The target is a 4Fe-4S ferredoxin iron-sulfur binding domain protein: MPKVLRADNMNKCLGCFTCMLTCAAVNHNNHNLAKSSIKVKTRGGLQSKFAATICVACKEPACAEACPTNALVKRPGGGVKLIEEKCIACEKCVSACIVGSIHMDYDRKIPIVCKHCGACVRMCPHNCLSMEEVSEQDDR

The starting binder is an antibody Fv: VH: EVQLVESGGGLVQPGGSLRLSCAASGFTFSDYHMNWVRQAPGKGLEWVSWIGYSGAVIYYADSVKGRFTISRDNAKNSLSLQMNSLRDEDTAVYYCARDPEKEHYDWMAVWGQGTTVTVSS VL: DIQMTQSPSSVSASVGDRVTITCRASQGNEVYLAWYQQKPGKAPKFLIYAASNLQSGVPSRFSGSGSGTDFTLTISSLQPEDFATYYCLQSGRDSETFGGGTKVEIK

A model of the two together, with the target as the first chain:
């Protein structure tokens, strides 16, 4: 069964950023937080709450539709997989994402796209994140 | 034969509205992204809007955001541009243009003949 | 939006001349530069995609080159049917931008 990342418990987040460091290291071989697929930011203000921007694993991903070279292809259960050698760095997927979860790696000239691997979930010490099993026919 | 035919142009006063249509034939319309491009008299080409093959992804030029709405009806093989709050600078010939199939780089390779919009007081 | 600077704005030339037209983009997206030809009263005609690839049916006297932010269209030996206005196009993340055009006129 395919699994997708969820960020349903960000009220527990204390801002250690281990999730982003793990994502960058595991998936992008880099310790730069800018290379992480998950983005955790303070909302600022009174309660120092944190929010996560993640790929929501669209069943009909707008980022794939916008991709002119078929470098972003649908994955089972939702979301997309990047085929790097087809990417031409046009950045159309960045603008197309309905939740703003895609950013460019300007060193490599490819989009940073969540693989729904779960490494960030395993490393979060406060259980802010989870992996959800979904069917391929799920309309999330 | 692949064809794009624009219609709906005309004379309109500033602040008015007009709806353009583009009828597509000779290809599977729902497989292709589409554009509107305009050209003011004696001026260069200006991209206006882009719509993805399903209609789910839409982009606008800054000059028309909030005033123009692109849409498509894949069952009728038609592309539309609703133009509201028209200004003198919107006077132009409007073309629809078809993007390529996937994995091709020939953006806007197929064009219609254009329809003329004149905005004058 | 990306800004495209196309130069020259016009050129007077004779049949047989070599004509060079340039485009400079404010941001690099080297694989998405295209060239179009437009004659008066007609829709634009697609010439070159991905900076250097000729569309089928385009004469070999047309060529494109360049990368990064700087691109060139060259007509190696101008023919009578080549007197037209030429436009470059570059794709951005949420927009398409044409250059201002270069009118190639008979001398």
């Amino acid at each position: 069964m395919p699994k997708v990342l969820r960020a349903d418990n960000m009220n527990k987040c204390l801002g250690c950023f281990t999730c982003m460091l793990t994502c960058a290291a595991v998936n992008h071989n880099n310790h730069n937080l800018a290379k992480s697929s998950i983005k955790v930011k303070t909302r600022g203000g009174l309660q120092s709450k944190f929010a996560a921007t993640i790929c929501v694993a669209c069943k009909e991903p707008a980022c794939a539709e916008a991709c002119p070279t078929n470098a972003l292809v649908k994955r089972p259960g939702g979301g997309v997989k990047l085929i790097e050698e087809k990417c031409i760095a046009c950045e159309k997927c960045v603008s197309a994402c309905i939740v703003g979860s895609i950013h460019m790696d300007y060193d490599r000239k490819i989009p940073i796209v969540c693989k729904h691997c779960g490494a960030c979930v395993r490393m979060c010490p406060h259980n802010c994140l989870s992996m959800e099993e979904v069917s391929e026919q799920d309309d999330r | 034969e692949v064809q794009l035919v624009e219609s709906g142009g005309g004379l309109v006063q500033p602040g008015g509205s007009l709806r353009l249509s583009c009828a597509a034939s000779g290809f599977t319309f729902s497989d292709y992204h589409m554009n509107w491009v305009r050209q003011a008299p004696g001026k260069g080409l200006e991209w206006v809007s882009w719509i993805g093959y399903s209609g789910a992804v839409i982009y606008y030029a800054d000059s028309v955001k909030g005033r123009f709405t692109i849409s498509r009806d894949n069952a009728k093989n038609s592309l539309s541009l609703q133009m509201n709050s028209l200004r003198d600078e919107d006077t132009a010939v409007y073309y629809c243009a078809r993007d390529p199939e996937k994995e091709h780089y020939d953006w806007m390779a197929v064009w219609g003949q254009g329809t003329t919009v004149t905005v004058s007081s | 939006d990306i800004q495209m600077t196309q130069s020259p704005s016009s050129v007077s030339a004779s049949v047989g001349d070599r004509v060079t037209i340039t485009c400079r983009a404010s941001q690099g997206n080297e694989v998405y530069l295209a060239w179009y030809q437009q004659k008066p009263g007609k829709a634009p005609k697609f010439l070159i995609y991905a900076a250097s690839n000729l569309q089928s049916g385009v004469p070999s006297r047309f060529s494109g080159s360049g990368s990064g932010t700087d691109f060139t269209l060259t007509i190696s030996s101008l023919q009578p049917e080549d007197f037209a206005t030429y436009y470059c196009l570059q794709s951005g993340r949420d927009s398409e931008t044409f250059g201002g055009g270069t009118k190639v006129e008979i001398k």

The site combines helical residues, including E65, K86, K92 and S95, with loops spanning C67 to N70 and I88 to E91. Target residues have no prefix, whereas H: and L: mark the binder's heavy and light chains, each numbered sequentially. Initially, CDR-H1 and CDR-H2 face E65, CDR-H3 lies along the P68 loop, and the light chain meets the stretch from I88 to S95. All structures and outcomes described here are computed, and none is an experimental measurement. Each variant is compared with its parent, the best design up to that point.

H:G55->Y + L:D94->Y replaces residues of the starting design that only graze E65 and S95, respectively. The variant ranks far worse, and no reliable bound structure emerges. Either tyrosine may be too bulky, or CDR-H2 may need the flexibility of glycine.

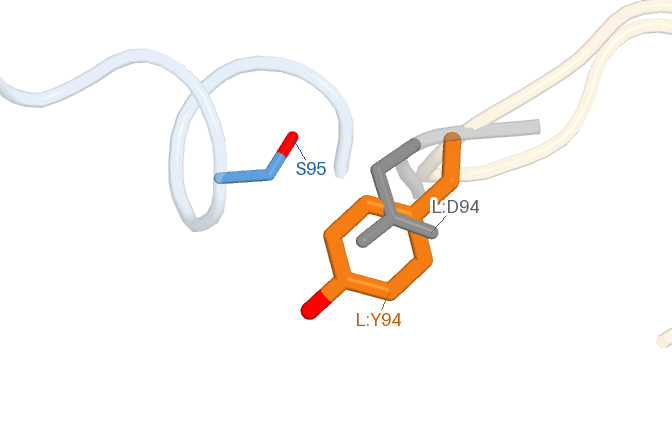
L:D94->Y is shown beside S95, with the old side chain gray, the new one orange and the target blue. Dashes in these pictures mark polar contacts in a single prediction; the description keeps to bonds found in a majority of the models.

L:Y32->L + L:E96->W, also made in the starting design, replaces a CDR-L1 tyrosine resting against C90 and a CDR-L3 glutamate salt-bridged to K92. Predicted binding is much stronger, and this variant becomes the parent. L:L32 contacts both I88 and C90, while L:W96 hardly reaches K92. Hydrogen bonds from H:Y59 to K92 and from L:R93 to S95 disappear. Leucine plausibly fits the nonpolar patch better than tyrosine, although the paired substitutions cannot be credited separately.

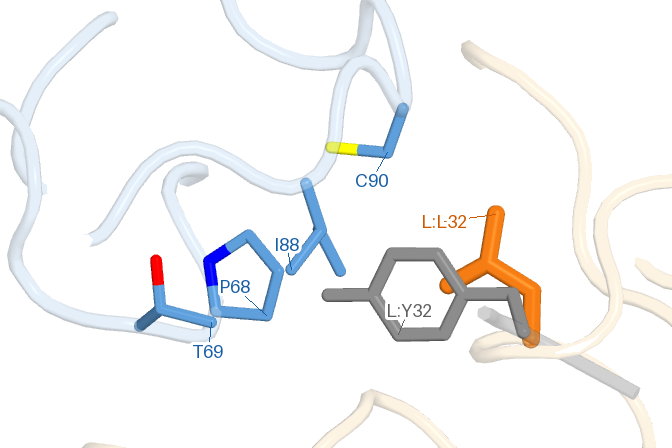
L:Y32->L is shown with P68, T69, I88 and C90.

L:G92->Q + L:R93->E alters CDR-L3, where the glycine backbone hydrogen-bonds to K92 and the arginine lies against E91 and S95, forming a salt bridge with the former. Predicted affinity is lower, so the parent stands. L:Q92 bonds to the backbone of A89 and C90, and the L:E93 backbone to C90 and K92, but L:L32 loses contact with C90. The new carboxylate also sits close to E91, and exchanging attraction for repulsion probably outweighs the added hydrogen bonds.

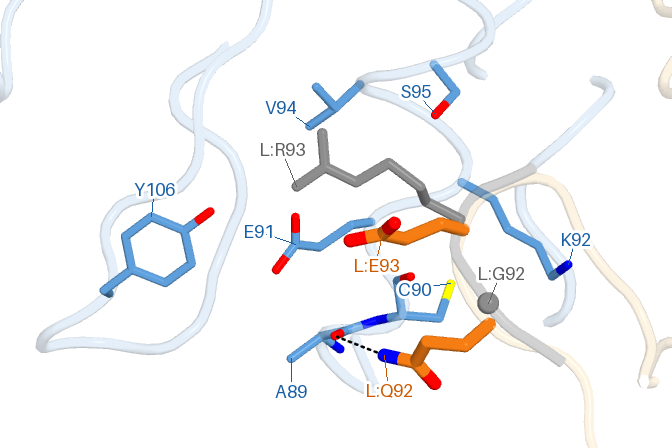
L:G92->Q + L:R93->E is shown with target residues including A89, C90, E91 and K92.

H:S54->N + L:R93->M changes the same arginine, together with a CDR-H2 serine that hydrogen-bonds to E65 through both backbone and hydroxyl. The pair is predicted to weaken binding greatly, and the binder cannot be placed with confidence. Methionine cannot form the salt bridge to E91, and asparagine may not reproduce the geometry of the short hydroxyl, so either could be responsible.

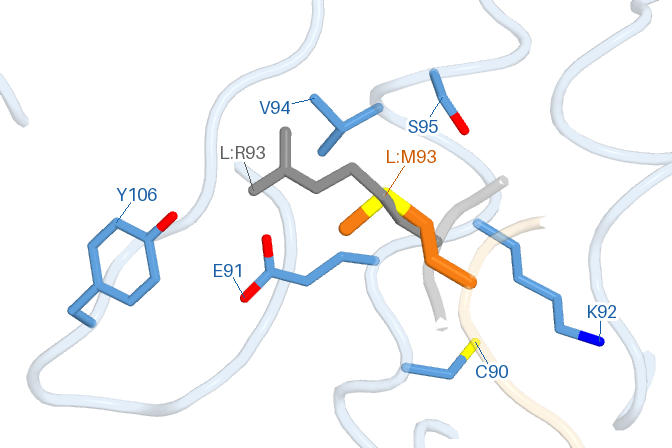
L:R93->M is shown with target residues including E91, K92, S95 and Y106.

L:S91->R + L:G92->P replaces neighbours that both hydrogen-bond to K92. This variant ranks far worse and yields no dependable model of the complex. Arginine would bring positive charge toward the lysine, while proline may distort the backbone that accepts its hydrogen bond.

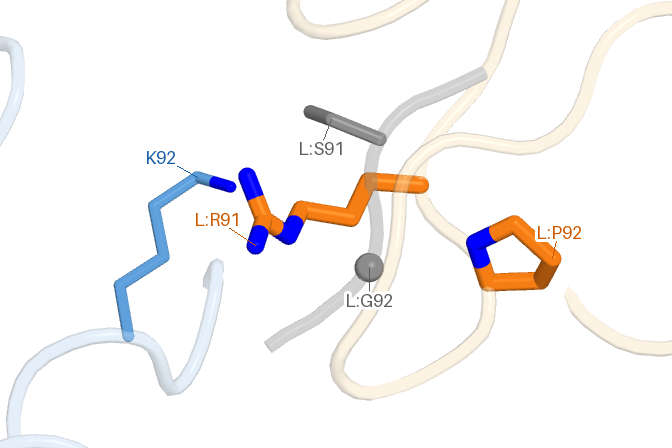
L:S91->R + L:G92->P is overlaid on the parent's pose beside K92.

H:S54->W + L:G92->E enlarges the serine bonded to E65 and the glycine bonded to K92. Predicted affinity is much lower, and the parent is kept. H:W54 lies against E60, P61 and E65, both positions retain their backbone hydrogen bonds, and the backbone from H:G55 to H:V57 gains bonds to E65. These contacts do not explain the outcome, though loss of the serine hydroxyl or strain from replacing glycine could contribute.

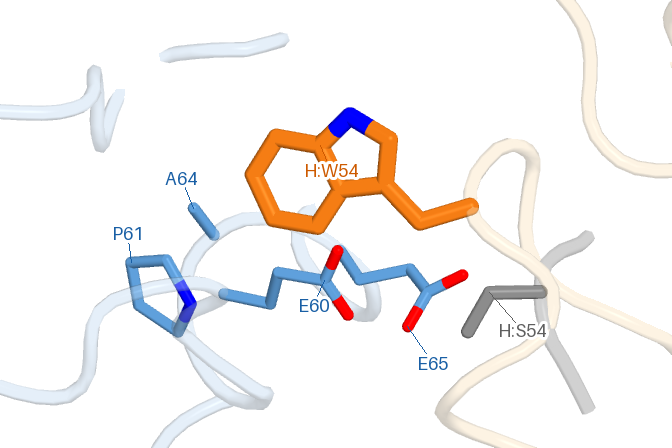
H:S54->W is shown with E60, P61, A64 and E65.

H:G52->S + L:W96->E replaces a glycine in marginal contact with E65 and returns the tryptophan at the edge of K92 to glutamate. The variant is predicted to bind more tightly and becomes the parent, retaining L:L32. H:S52 sits against E65 and hydrogen-bonds to it, whereas L:E96 scarcely contacts K92. Elsewhere, H:E103 gains a bond to N70 and H:V57 trades E65 for A96, while H:Y53 loses its backbone bond to E65 and H:Y105 leaves I88. A small additional donor for the E65 carboxylate is a likely benefit, but its effect is not isolated.

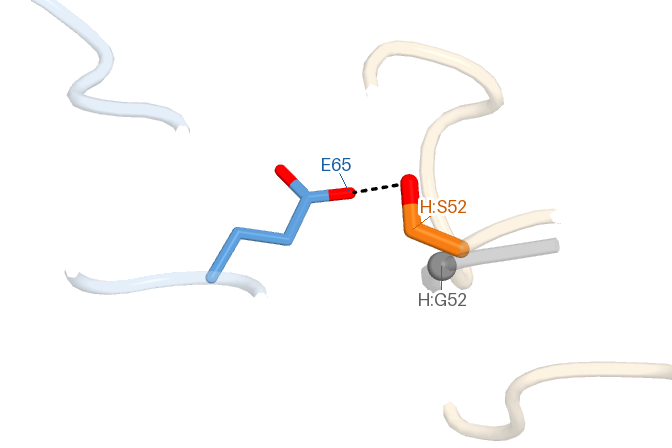
H:G52->S is shown beside E65.

L:V31->Y changes a CDR-L1 valine that rests on I88. Predicted affinity is higher, and the substitution is carried into the new parent. The tyrosine still contacts I88, presumably covering it with a broader nonpolar face. Farther away, H:K102 exchanges packing against E65 for hydrogen bonds to the backbone of E65 and C67, and H:W107 reaches K92. The gain belongs to this single substitution, although part of it may arise from the whole Fv settling differently.

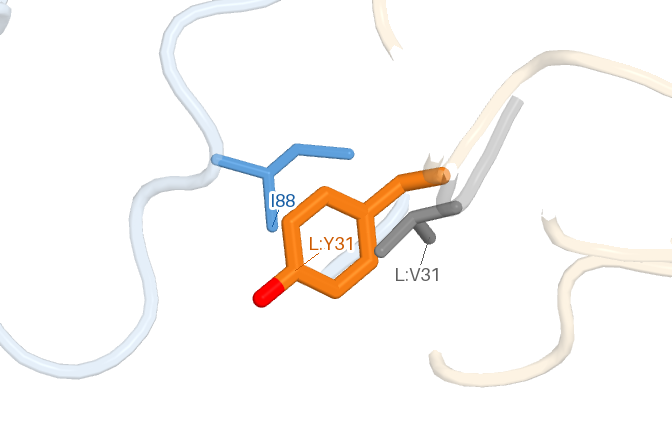
L:V31->Y is shown beside I88.

H:H33->S + H:S52->H swaps residues that both lie against E65, the CDR-H1 histidine bonding to its backbone and the serine to its side chain. Predicted binding is far weaker, with no trustworthy placement on the target. The positions appear not to be interchangeable: serine may be too short at H:33, and histidine too large at H:52.

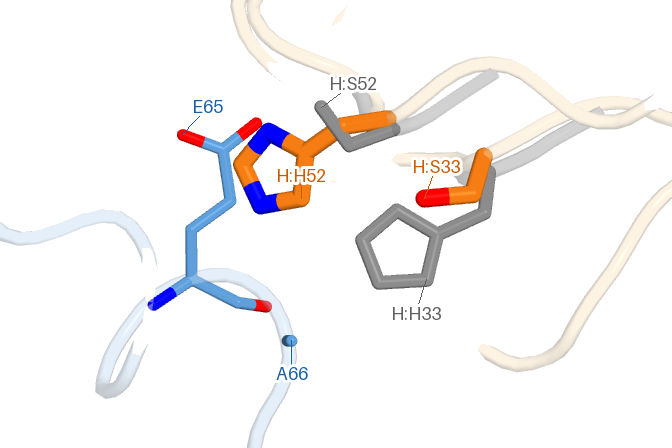
H:H33->S + H:S52->H is overlaid on the parent's pose near E65 and A66.

H:H104->I + L:N29->M replaces a CDR-H3 histidine that brushes P68 and a CDR-L1 asparagine hydrogen-bonded to the I88 backbone. The result ranks far worse than the parent. Neither new residue maintains contact with the target, H:H33 releases E65, and H:W107 loses K92. Methionine lacks the hydrogen-bonding amide, and the more distant losses suggest that the loops also shift.

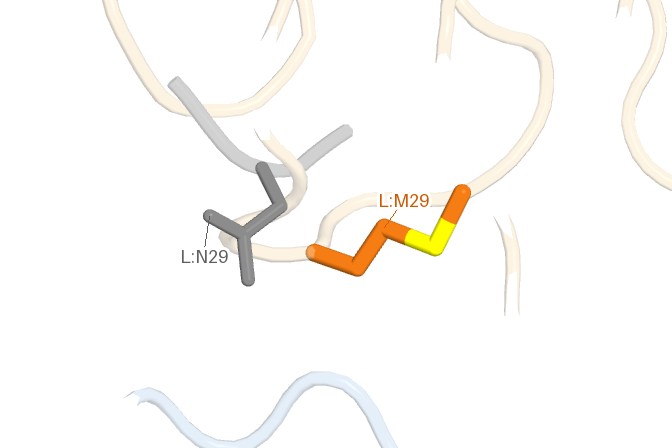
L:N29->M is shown with the parent overlaid on the variant's pose and no target residue near enough to draw.

H:S52->A + H:S54->D replaces both CDR-H2 serines that hydrogen-bond to E65. The variant is predicted to bind much more weakly, and its bound arrangement is uncertain. Alanine has no hydroxyl and aspartate carries the same charge as E65, so a pocket suited to a carboxylate probably becomes one that repels it.

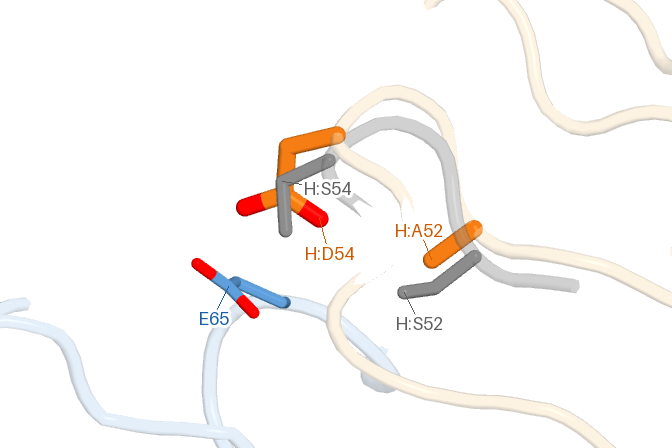
H:S52->A + H:S54->D is shown beside E65.

H:H33->R + L:L32->A changes the histidine on E65 and the leucine that now touches I88, C90 and K92. Together they are predicted to weaken binding sharply. H:R33 lies against P68 instead of E65, L:A32 makes no lasting contact, and H:K102 loses its bond to E65. Gains elsewhere, including a salt bridge from L:E96 to K92, apparently cannot offset a looser hold on E65 and reduced nonpolar packing.

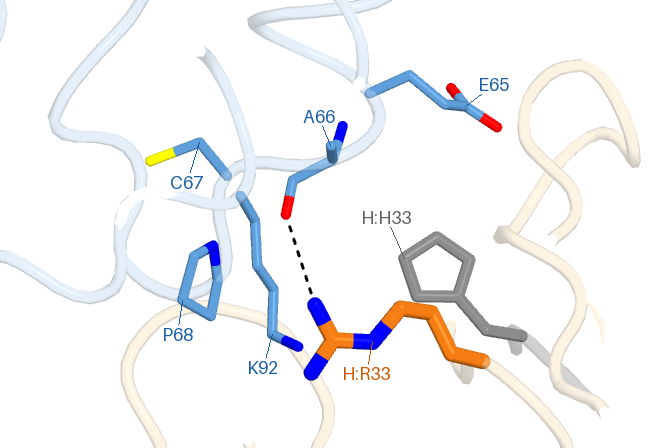
H:H33->R is shown with E65, A66, C67, P68 and K92.

H:Y59->D replaces a CDR-H2 tyrosine that leans on S95 and hydrogen-bonds to the backbone of S95 and A96. This substitution alone makes predicted affinity much lower. Aspartate has no persistent target contact, H:K102 loses its bond to E65, and L:L32 leaves K92, although L:E96 again pairs with that lysine. The ring seems necessary both for packing and for carrying a hydrogen-bond donor as far as the helix.

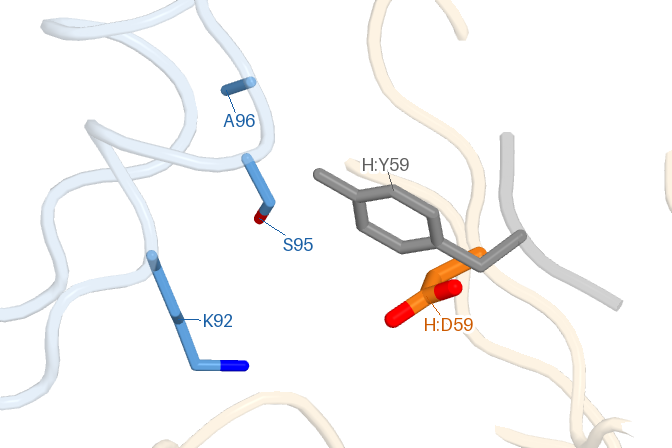
H:Y59->D is shown with K92, S95 and A96.

H:V57->L lengthens a CDR-H2 side chain that touches A62 and A96. Predicted binding is essentially unchanged, and the parent keeps its valine. Leucine additionally reaches A66 and L:D94 meets S95, but H:Y59 loses its bond to A96. These small changes may cancel on an alanine-rich surface that accepts either aliphatic residue.

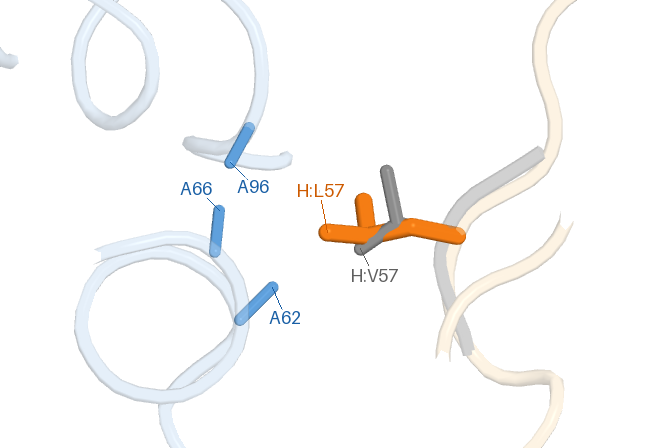
H:V57->L is shown with A62, A66 and A96.

The best design overall carries H:G52->S + L:V31->Y + L:Y32->L, with L:96 back at its original glutamate, and ranks far better than the start. Its interface is modelled with confidence.

Its sequence is: VH: EVQLVESGGGLVQPGGSLRLSCAASGFTFSDYHMNWVRQAPGKGLEWVSWISYSGAVIYYADSVKGRFTISRDNAKNSLSLQMNSLRDEDTAVYYCARDPEKEHYDWMAVWGQGTTVTVSS VL: DIQMTQSPSSVSASVGDRVTITCRASQGNEYLLAWYQQKPGKAPKFLIYAASNLQSGVPSRFSGSGSGTDFTLTISSLQPEDFATYYCLQSGRDSETFGGGTKVEIK

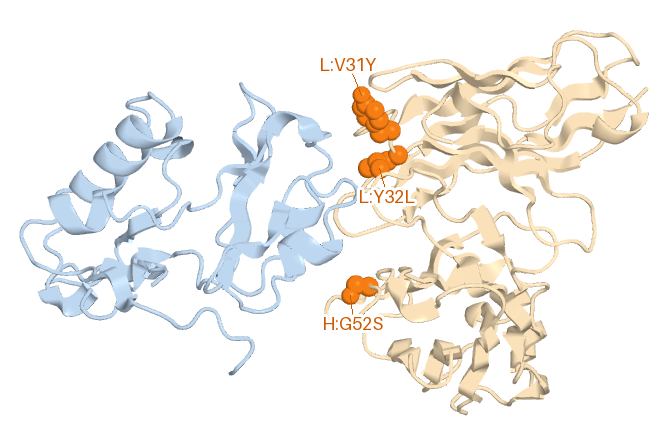
The final complex is shown with the target pale blue, the binder pale orange and the side chains that differ from the start as orange spheres.

The predictions favor a binder that surrounds E65 with hydrogen-bond donors: small hydroxyl side chains at H:52 and H:54 for its carboxylate, and H:H33 and H:K102 for its backbone. The I88 and C90 patch suits nonpolar cover, with tyrosine at L:31 and leucine at L:32, bordered by the amide of L:N29. K92 is met by L:S91 and the backbone of L:G92, and E91 by the positive charge of L:R93. The helix at S95 and A96 calls for the reach of H:Y59, while H:57 accepts valine or leucine. H:E103, H:Y105 and H:W107 complete the modelled interface along the P68 loop, though they are not varied.

The evidence is most direct for L:31, H:57 and H:59, since the other preferences rest on paired substitutions or modelled contacts. With that caution, the predictions argue against acidic residues beside E65 or E91, bulky or rigid replacements for the small residues at H:54, H:55, L:91 and L:92, and shortened side chains at H:33, H:59 and L:32. Additional contacts alone do not ensure stronger predicted binding when charge or shape is poorly matched.